The target is a bacterial CMP/dCMP-type deaminase domain-containing protein.

Target sequence: MTGRDQEYMRQAIRLAEQGMNAGAGGPFGALIVLDGKVIGSGWNRVLATNDPTAHAEIVAIRDACRRIGRYWLEGSAIYVNCEPCPMCLAAIHWARIGRLCFAATRKDAAAINFADDDIYREVCLPPEERAMPTLQMLRDEALEVMHRWPSLNGQRPY

Starting minibinder: MTEQEKDVKMLAEMAADNMEGLKITKKNYETAIYIVLSIYSIMRDVLTEKDAKALAKKYTDKYVKSDKKFSVDKKDFVDMMLEIAKEIEQ

Predicted structure:
Amino acid sequence: MTGRDQEYMRQAIRLAEQGMNAGAGGPFGALIVLDGKVIGSGWNRVLATNDPTAHAEIVAIRDACRRIGRYWLEGSAIYVNCEPCPMCLAAIHWARIGRLCFAATRKDAAAINFADDDIYREVCLPPEERAMPTLQMLRDEALEVMHRWPSLNGQRPY
Amino acid sequence: MTEQEKDVKMLAEMAADNMEGLKITKKNYETAIYIVLSIYSIMRDVLTEKDAKALAKKYTDKYVKSDKKFSVDKKDFVDMMLEIAKEIEQ
Repeated sequence: MTGRDQEYMRQAIRLAEQGMNAGAGGPFGALIVLDGKVIGSGWNRVLATNDPTAHAEIVAIRDACRRIGRYWLEGSAIYVNCEPCPMCLAAIHWARIGRLCFAATRKDAAAINFADDDIYREVCLPPEERAMPTLQMLRDEALEVMHRWPSLNGQRPY
Repeated sequence: MTEQEKDVKMLAEMAADNMEGLKITKKNYETAIYIVLSIYSIMRDVLTEKDAKALAKKYTDKYVKSDKKFSVDKKDFVDMMLEIAKEIEQ
């Protein structure tokens, strides 16, 4: 952990406070750094936008990708004032962010009514054992479309 | 535009985007400037915390005359932050 990591974390914490005080959402902030430069930032905007996915990490990832014009952030670090929930951790992985730094824990977030234990449990269960009512249907019809993807010009996995 | 000014421009745009759709106080505005300058200082190692706070207050007082909540115009905020960047370069 470097002195710059602590400085960036302080800014993530300040972002969390500012967004909360501005009425945008819960007390969560995020900052993304690549090659010594901040490339994206965000705070929770769930209340401001009525978007349940507008967590600080999601806002920051979208901001960074828009600014640099690509969907991957390899080599970057993300600083979040609080340990990511499963949605945001998955988003960090999809963005190929190279390092995650956080301050407060999931238990700290739960103590202020942002618990995610049920989500973690659900993700770890086999699909058929989940509490979310779930049906599978039309697999072959869906696959017919999906199988055309590899043959489209210039397509690459992401 | 200098590389320093490009950095400030990008950081100012981030801050303005985060404030989009919000009604904020004069204190929120001052804090937004301070956060931009603090990040800029980390990236460039050019300002003390004292100097960043002083600039944030100075420019807030210059541009915000009322205690009422207001919306931040992105272009105005970015232009103001570029004024600050030019002052720092002096």

The structures and binding effects here are model predictions, so experiments might show something different.

## Mutant 1: positions 22 and 38

Changing the binder's leucine 22 to glutamate and serine 38 to glutamate gives a mutant that greatly underperforms the start in silico. Leu22, in a loop, rests against the target's Ala24 and Trp43. Glutamate gains a salt bridge to target Arg45 but leaves Trp43, probably a poor trade for covering an aromatic ring. Position 38, in helix 2, only grazes the target either way. The start remains the running best.

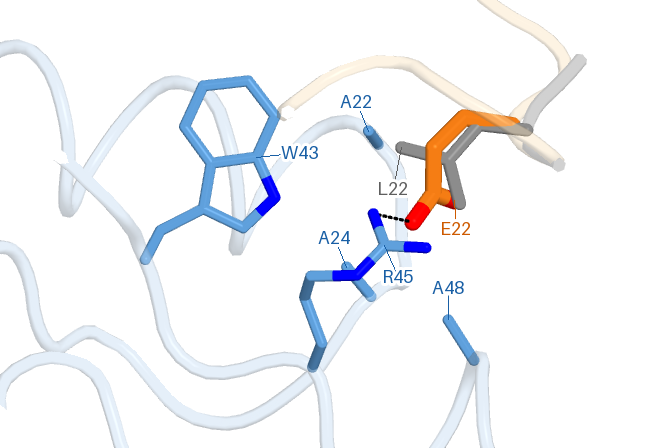
Leucine 22 to glutamate, with the old side chain gray, the new one orange, and target residues including Ala24, Trp43 and Arg45 blue. The close-ups each come from a single predicted structure, whose polar contacts are dashed; the text follows the consensus of the predictions, so the two can differ.

## Mutant 2: positions 28 and 42

Asparagine 28 to threonine with isoleucine 42 to histidine underperforms badly in silico. In helix 2, Asn28 makes a backbone hydrogen bond with target Gln18, while Ile42 lies against target Glu7, Tyr8 and Gln11. A polar ring may fit there less well, but the mutant cannot be placed reliably, so its contacts are unknown.

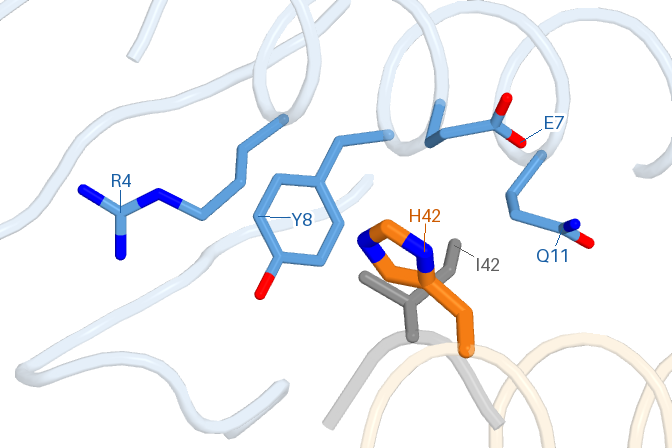
Isoleucine 42 to histidine, beside target Arg4, Glu7, Tyr8 and Gln11.

## Mutant 3: positions 13 and 14

With glutamate 13 to leucine and methionine 14 to aspartate, both in helix 1, the binder underperforms by a wide margin in silico. Glu13 normally pairs with target Arg67, and Met14 covers target Val38, Ile39, Gly40 and Arg67. No dependable complex emerges. Removing a salt bridge and putting a charge on a largely nonpolar patch could both contribute.

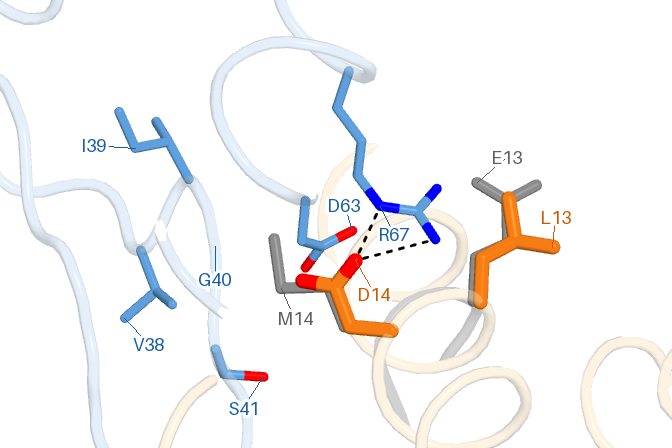
Methionine 14 to aspartate and glutamate 13 to leucine, near target Val38, Ile39 and Arg67.

## Mutant 4: positions 35 and 42

Isoleucine 35 to tyrosine plus isoleucine 42 to leucine strongly underperforms in silico. In helix 2, Ile35 touches target Arg14 and Leu15, whereas the larger tyrosine touches Gln11 and Leu15. Leu42 keeps target Glu7 and Tyr8 but loses Gln11, and binder Asn28 loses its hydrogen bond. Helix 2 may sit less snugly as a result.

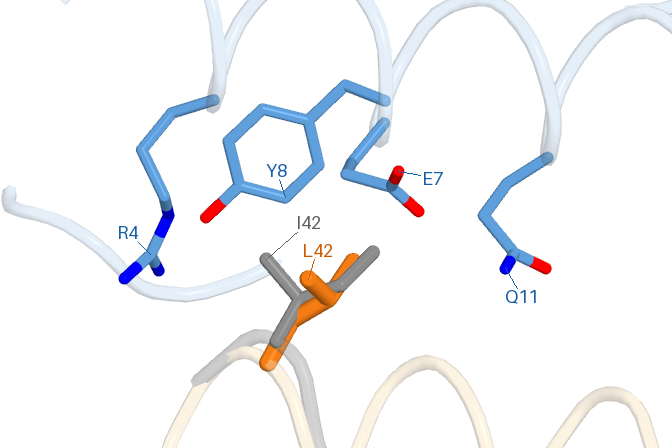
Isoleucine 42 to leucine, with target Glu7, Tyr8 and Gln11.

## Mutant 5: positions 14 and 42

Next come methionine 14 to isoleucine and isoleucine 42 to valine, which together underperform severely in silico. The binding arrangement becomes uncertain even though both residues stay hydrophobic. Shape presumably matters: branched isoleucine lacks methionine's flexible reach across the target strand, and valine offers less surface to the target helix.

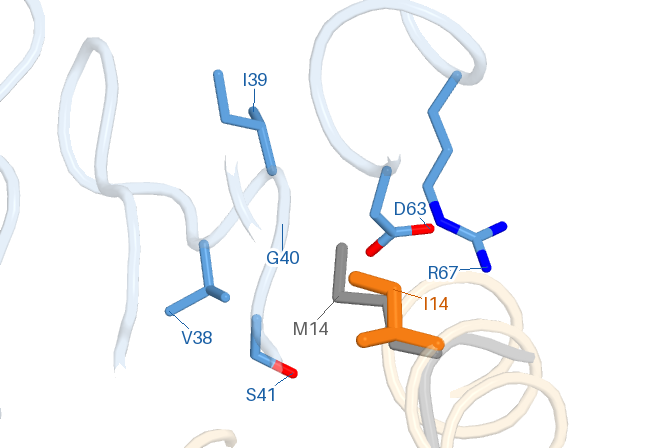
Methionine 14 to isoleucine, by target Val38, Ile39, Gly40 and Arg67.

## Mutant 6: positions 18 and 38

Asparagine 18 to glutamine, paired with serine 38 to alanine, underperforms in silico. Asn18, in helix 1, hydrogen bonds to target Ser41. The longer glutamine keeps contact with target Trp43 and Arg45 but misses Ser41, suggesting that length matters. Ala38 remains marginal, while binder Tyr34 loses its hydrogen bond to target Arg14.

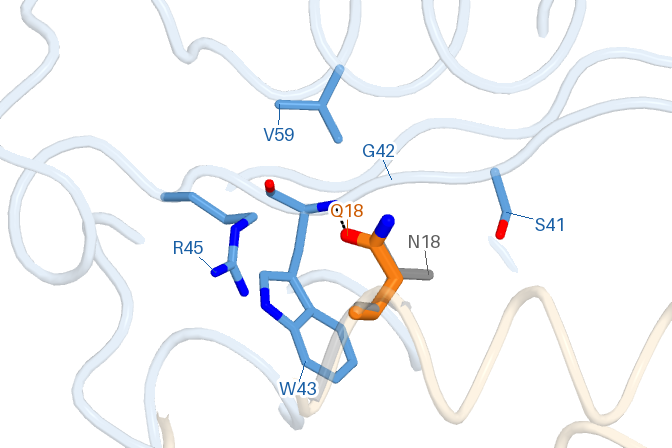
Asparagine 18 to glutamine, alongside target Ser41, Gly42, Trp43 and Arg45.

## Mutant 7: positions 14 and 34

In silico, methionine 14 to histidine with tyrosine 34 to glutamine greatly underperforms. His14 hydrogen bonds to target Asp63 and Arg67 but abandons the strand from Val38 to Gly40. In helix 2, Tyr34 both leans on and hydrogen bonds to target Arg14, which glutamine hardly reaches. The new polar bonds apparently cannot replace the lost packing.

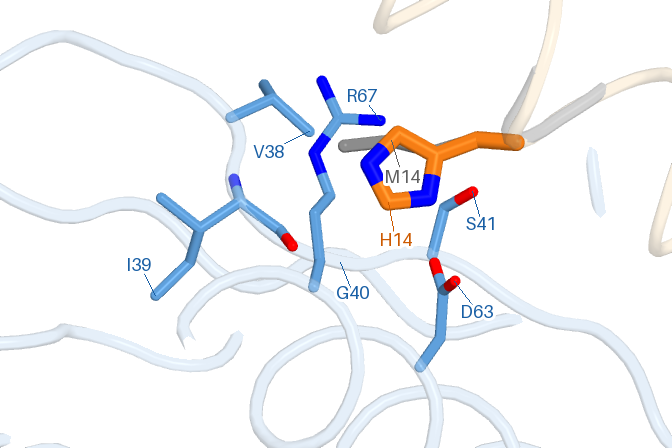
Methionine 14 to histidine, with target Val38, Ile39, Asp63 and Arg67.

## Mutant 8: positions 14 and 22

The mutant carrying methionine 14 to tryptophan and leucine 22 to aspartate underperforms heavily in silico. Its position on the target is unresolved. Tryptophan may be too bulky for methionine's site, and aspartate is probably a poor partner for target Ala24 and Trp43.

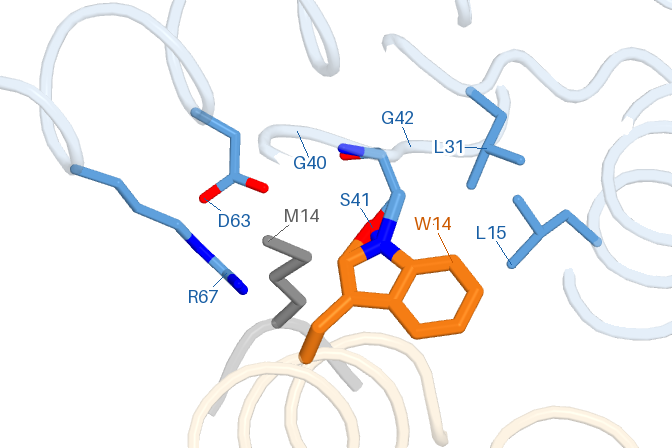
Methionine 14 to tryptophan, amid target Leu15, Leu31, Gly40 and Arg67.

## Mutant 9: positions 34 and 43

Tyrosine 34 to phenylalanine with methionine 43 to glutamine greatly outperforms the running best in silico. Phe34 still lies against target Arg14, so the hydroxyl and its hydrogen bond seem dispensable. Further along helix 2, Met43 touches target Lys37 and Val38. Glutamine keeps the Lys37 contact and hydrogen bonds to the Val38 backbone, plausibly satisfying an exposed strand edge.

Elsewhere, binder Met10 gains contact with target Ile39, while binder Asp17 loses its salt bridge to target Arg66. Neither substitution is tested alone, so the credit cannot be divided. Both carry forward in the new running best.

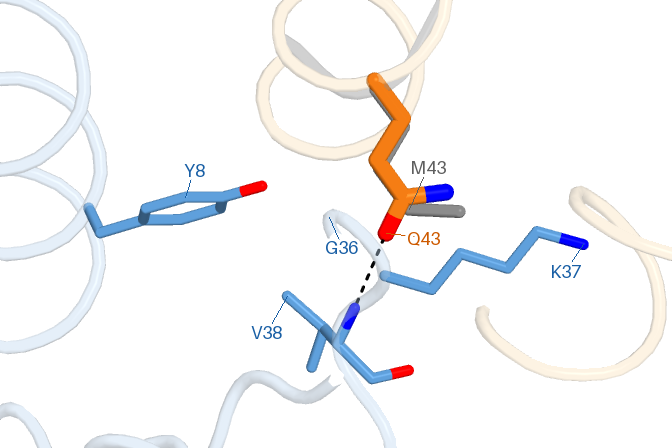
Methionine 43 to glutamine, next to target Gly36, Lys37 and Val38.

## Mutant 10: positions 20 and 49

Glutamate 20 to glutamine plus glutamate 49 to lysine roughly ties the running best in silico, and neither is kept. Loop residue 20 holds target Arg45 through a backbone hydrogen bond, which survives. In helix 3, Lys49 gives up glutamate's salt bridge to target Arg14, suggesting that this pairing contributes little.

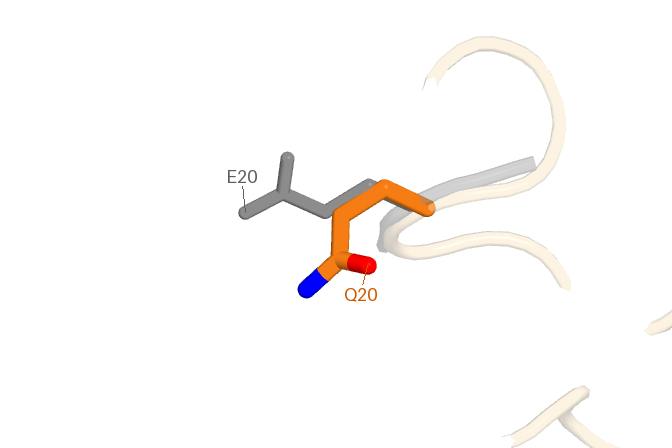
Glutamate 20 to glutamine, with no target residue near enough to draw.

## Mutant 11: positions 22 and 42

Substituting leucine 22 to phenylalanine and isoleucine 42 to lysine makes the binder underperform sharply in silico. There is no trustworthy bound structure to inspect. Phenylalanine might crowd the target's Ala24 and Trp43, while lysine would bring positive charge near target Arg4.

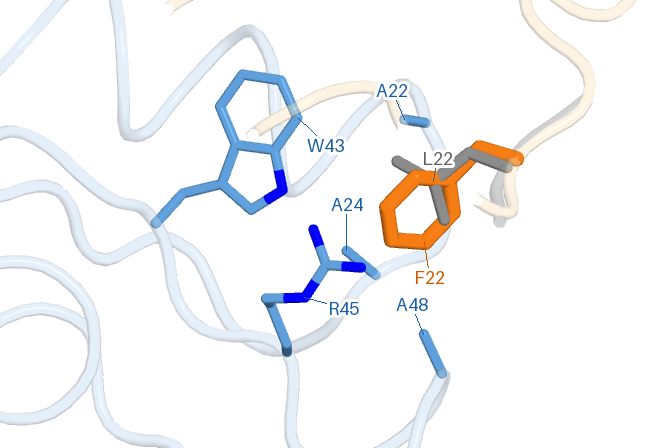
Leucine 22 to phenylalanine, near target Ala24, Trp43 and Arg45.

## Mutant 12: positions 18 and 43

Asparagine 18 to serine with glutamine 43 to arginine underperforms by a large margin in silico. The shorter serine loses the bond to target Ser41. Arg43 bonds to the backbone of target Gly36 instead of Val38 and sits near target Arg4 and Lys37, where repulsion is likely.

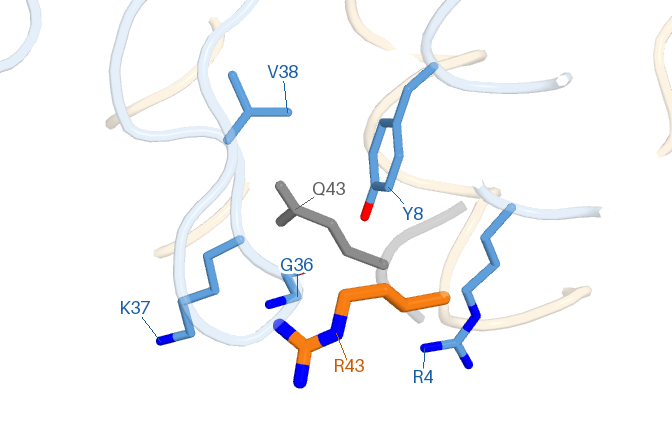
Glutamine 43 to arginine, among target Arg4, Gly36, Lys37 and Val38.

## Mutant 13: positions 18 and 20

Together, asparagine 18 to glycine and glutamate 20 to aspartate underperform in silico. Both positions keep their backbone hydrogen bonds with target Arg45. Glycine, however, has no side chain to meet target Ser41 or Trp43, which is the likelier cause.

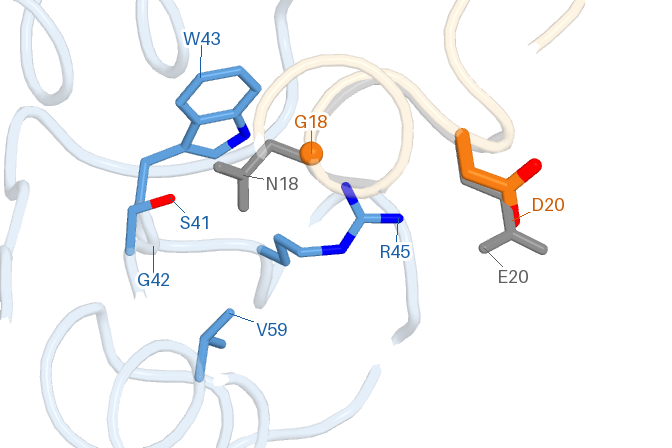
Asparagine 18 to glycine and glutamate 20 to aspartate, by target Ser41, Trp43 and Arg45.

## Mutant 14: positions 28 and 31

With asparagine 28 to leucine and threonine 31 to asparagine, the binder outperforms the running best in silico. Leu28 retains the backbone bond to target Gln18 and adds packing against Gln18, Asn21 and Ala22. That may outweigh the change a helical turn away, where Asn31 only brushes the Gln18 side of the site that Thr31 rests on. Binder Asp17 also regains its salt bridge to target Arg66. Both substitutions join the running best.

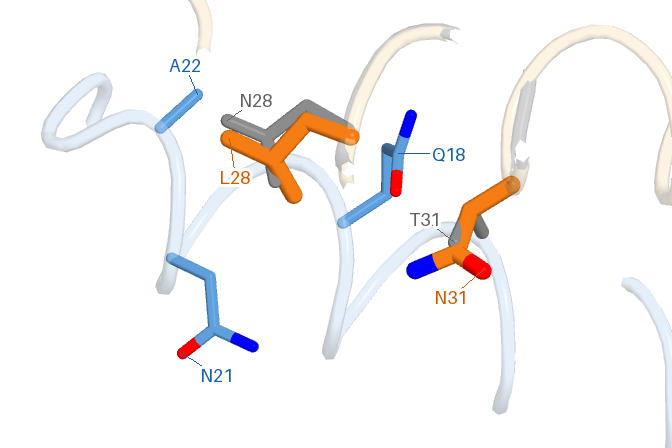
Asparagine 28 to leucine and threonine 31 to asparagine, with target Gln18, Asn21 and Ala22.

## Mutant 15: positions 22 and 42

Leucine 22 to lysine plus isoleucine 42 to alanine strongly underperforms in silico. Lys22 leaves target Ala24 and Trp43, and little Ala42 keeps target Tyr8 but loses Glu7. A new hydrogen bond from binder Ser38 to target Arg14 apparently cannot offset thinner packing at both sites.

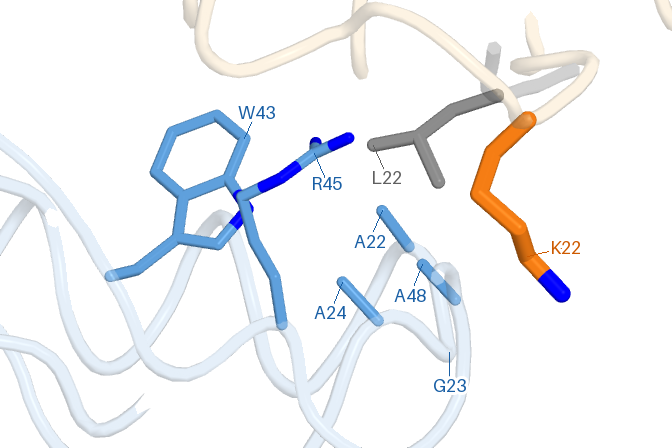
Leucine 22 to lysine, beside target Ala22, Ala24, Trp43 and Ala48.

## Mutant 16: positions 28 and 42

In silico, leucine 28 to phenylalanine with isoleucine 42 to phenylalanine underperforms badly. Phe28 trades target Asn21 for Trp43, and Phe42 adds target Arg4, but binder Ile35 loses target Leu15. The rings may displace helix 2, though the contacts do not clearly explain so large a drop.

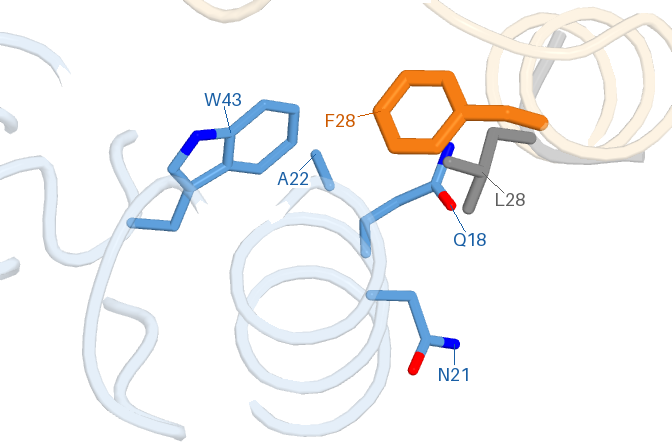
Leucine 28 to phenylalanine, near target Gln18, Asn21, Ala22 and Trp43.

## What the target wants

The overall best is mutant 14, which carries Leu28, Asn31, Phe34 and Gln43. It greatly outperforms the start in silico, and its interface is predicted with confidence.

Final sequence: MTEQEKDVKMLAEMAADNMEGLKITKKLYENAIFIVLSIYSIQRDVLTEKDAKALAKKYTDKYVKSDKKFSVDKKDFVDMMLEIAKEIEQ

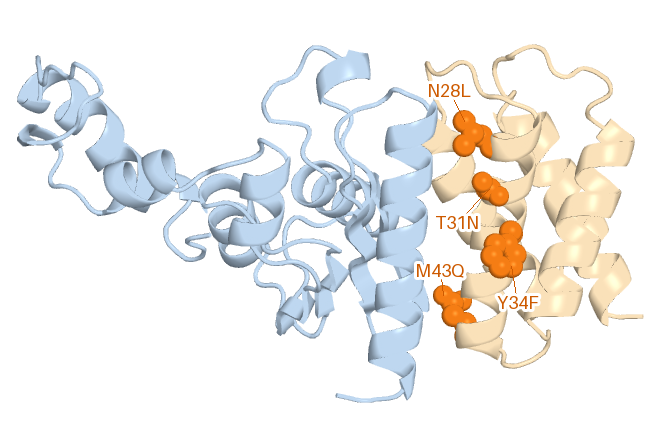
The final complex, with the target pale blue, the binder pale orange and the substituted side chains as orange spheres.

The predictions favor nonpolar binder side chains of particular shapes: flexible Met14 across target Val38 to Gly40, Leu22 on Ala24 and Trp43, Leu28 by Ala22, Phe34 on Arg14, Ile35 on Arg14 and Leu15, and Ile42 on Glu7 and Tyr8. They also favor neutral amides facing the target's strand residues, with binder Asn18 bonding to Ser41 and binder Gln43 to the Val38 backbone. Binder positions 20 and 49 look more tolerant.

They disfavor charges at binder positions 14 and 22, positive charge at 42 or 43, resizing 14, 18 or 42, and giving up the packing at 14 or 22 for new polar contacts. Because every mutant carries two substitutions, each single-position preference remains an inference.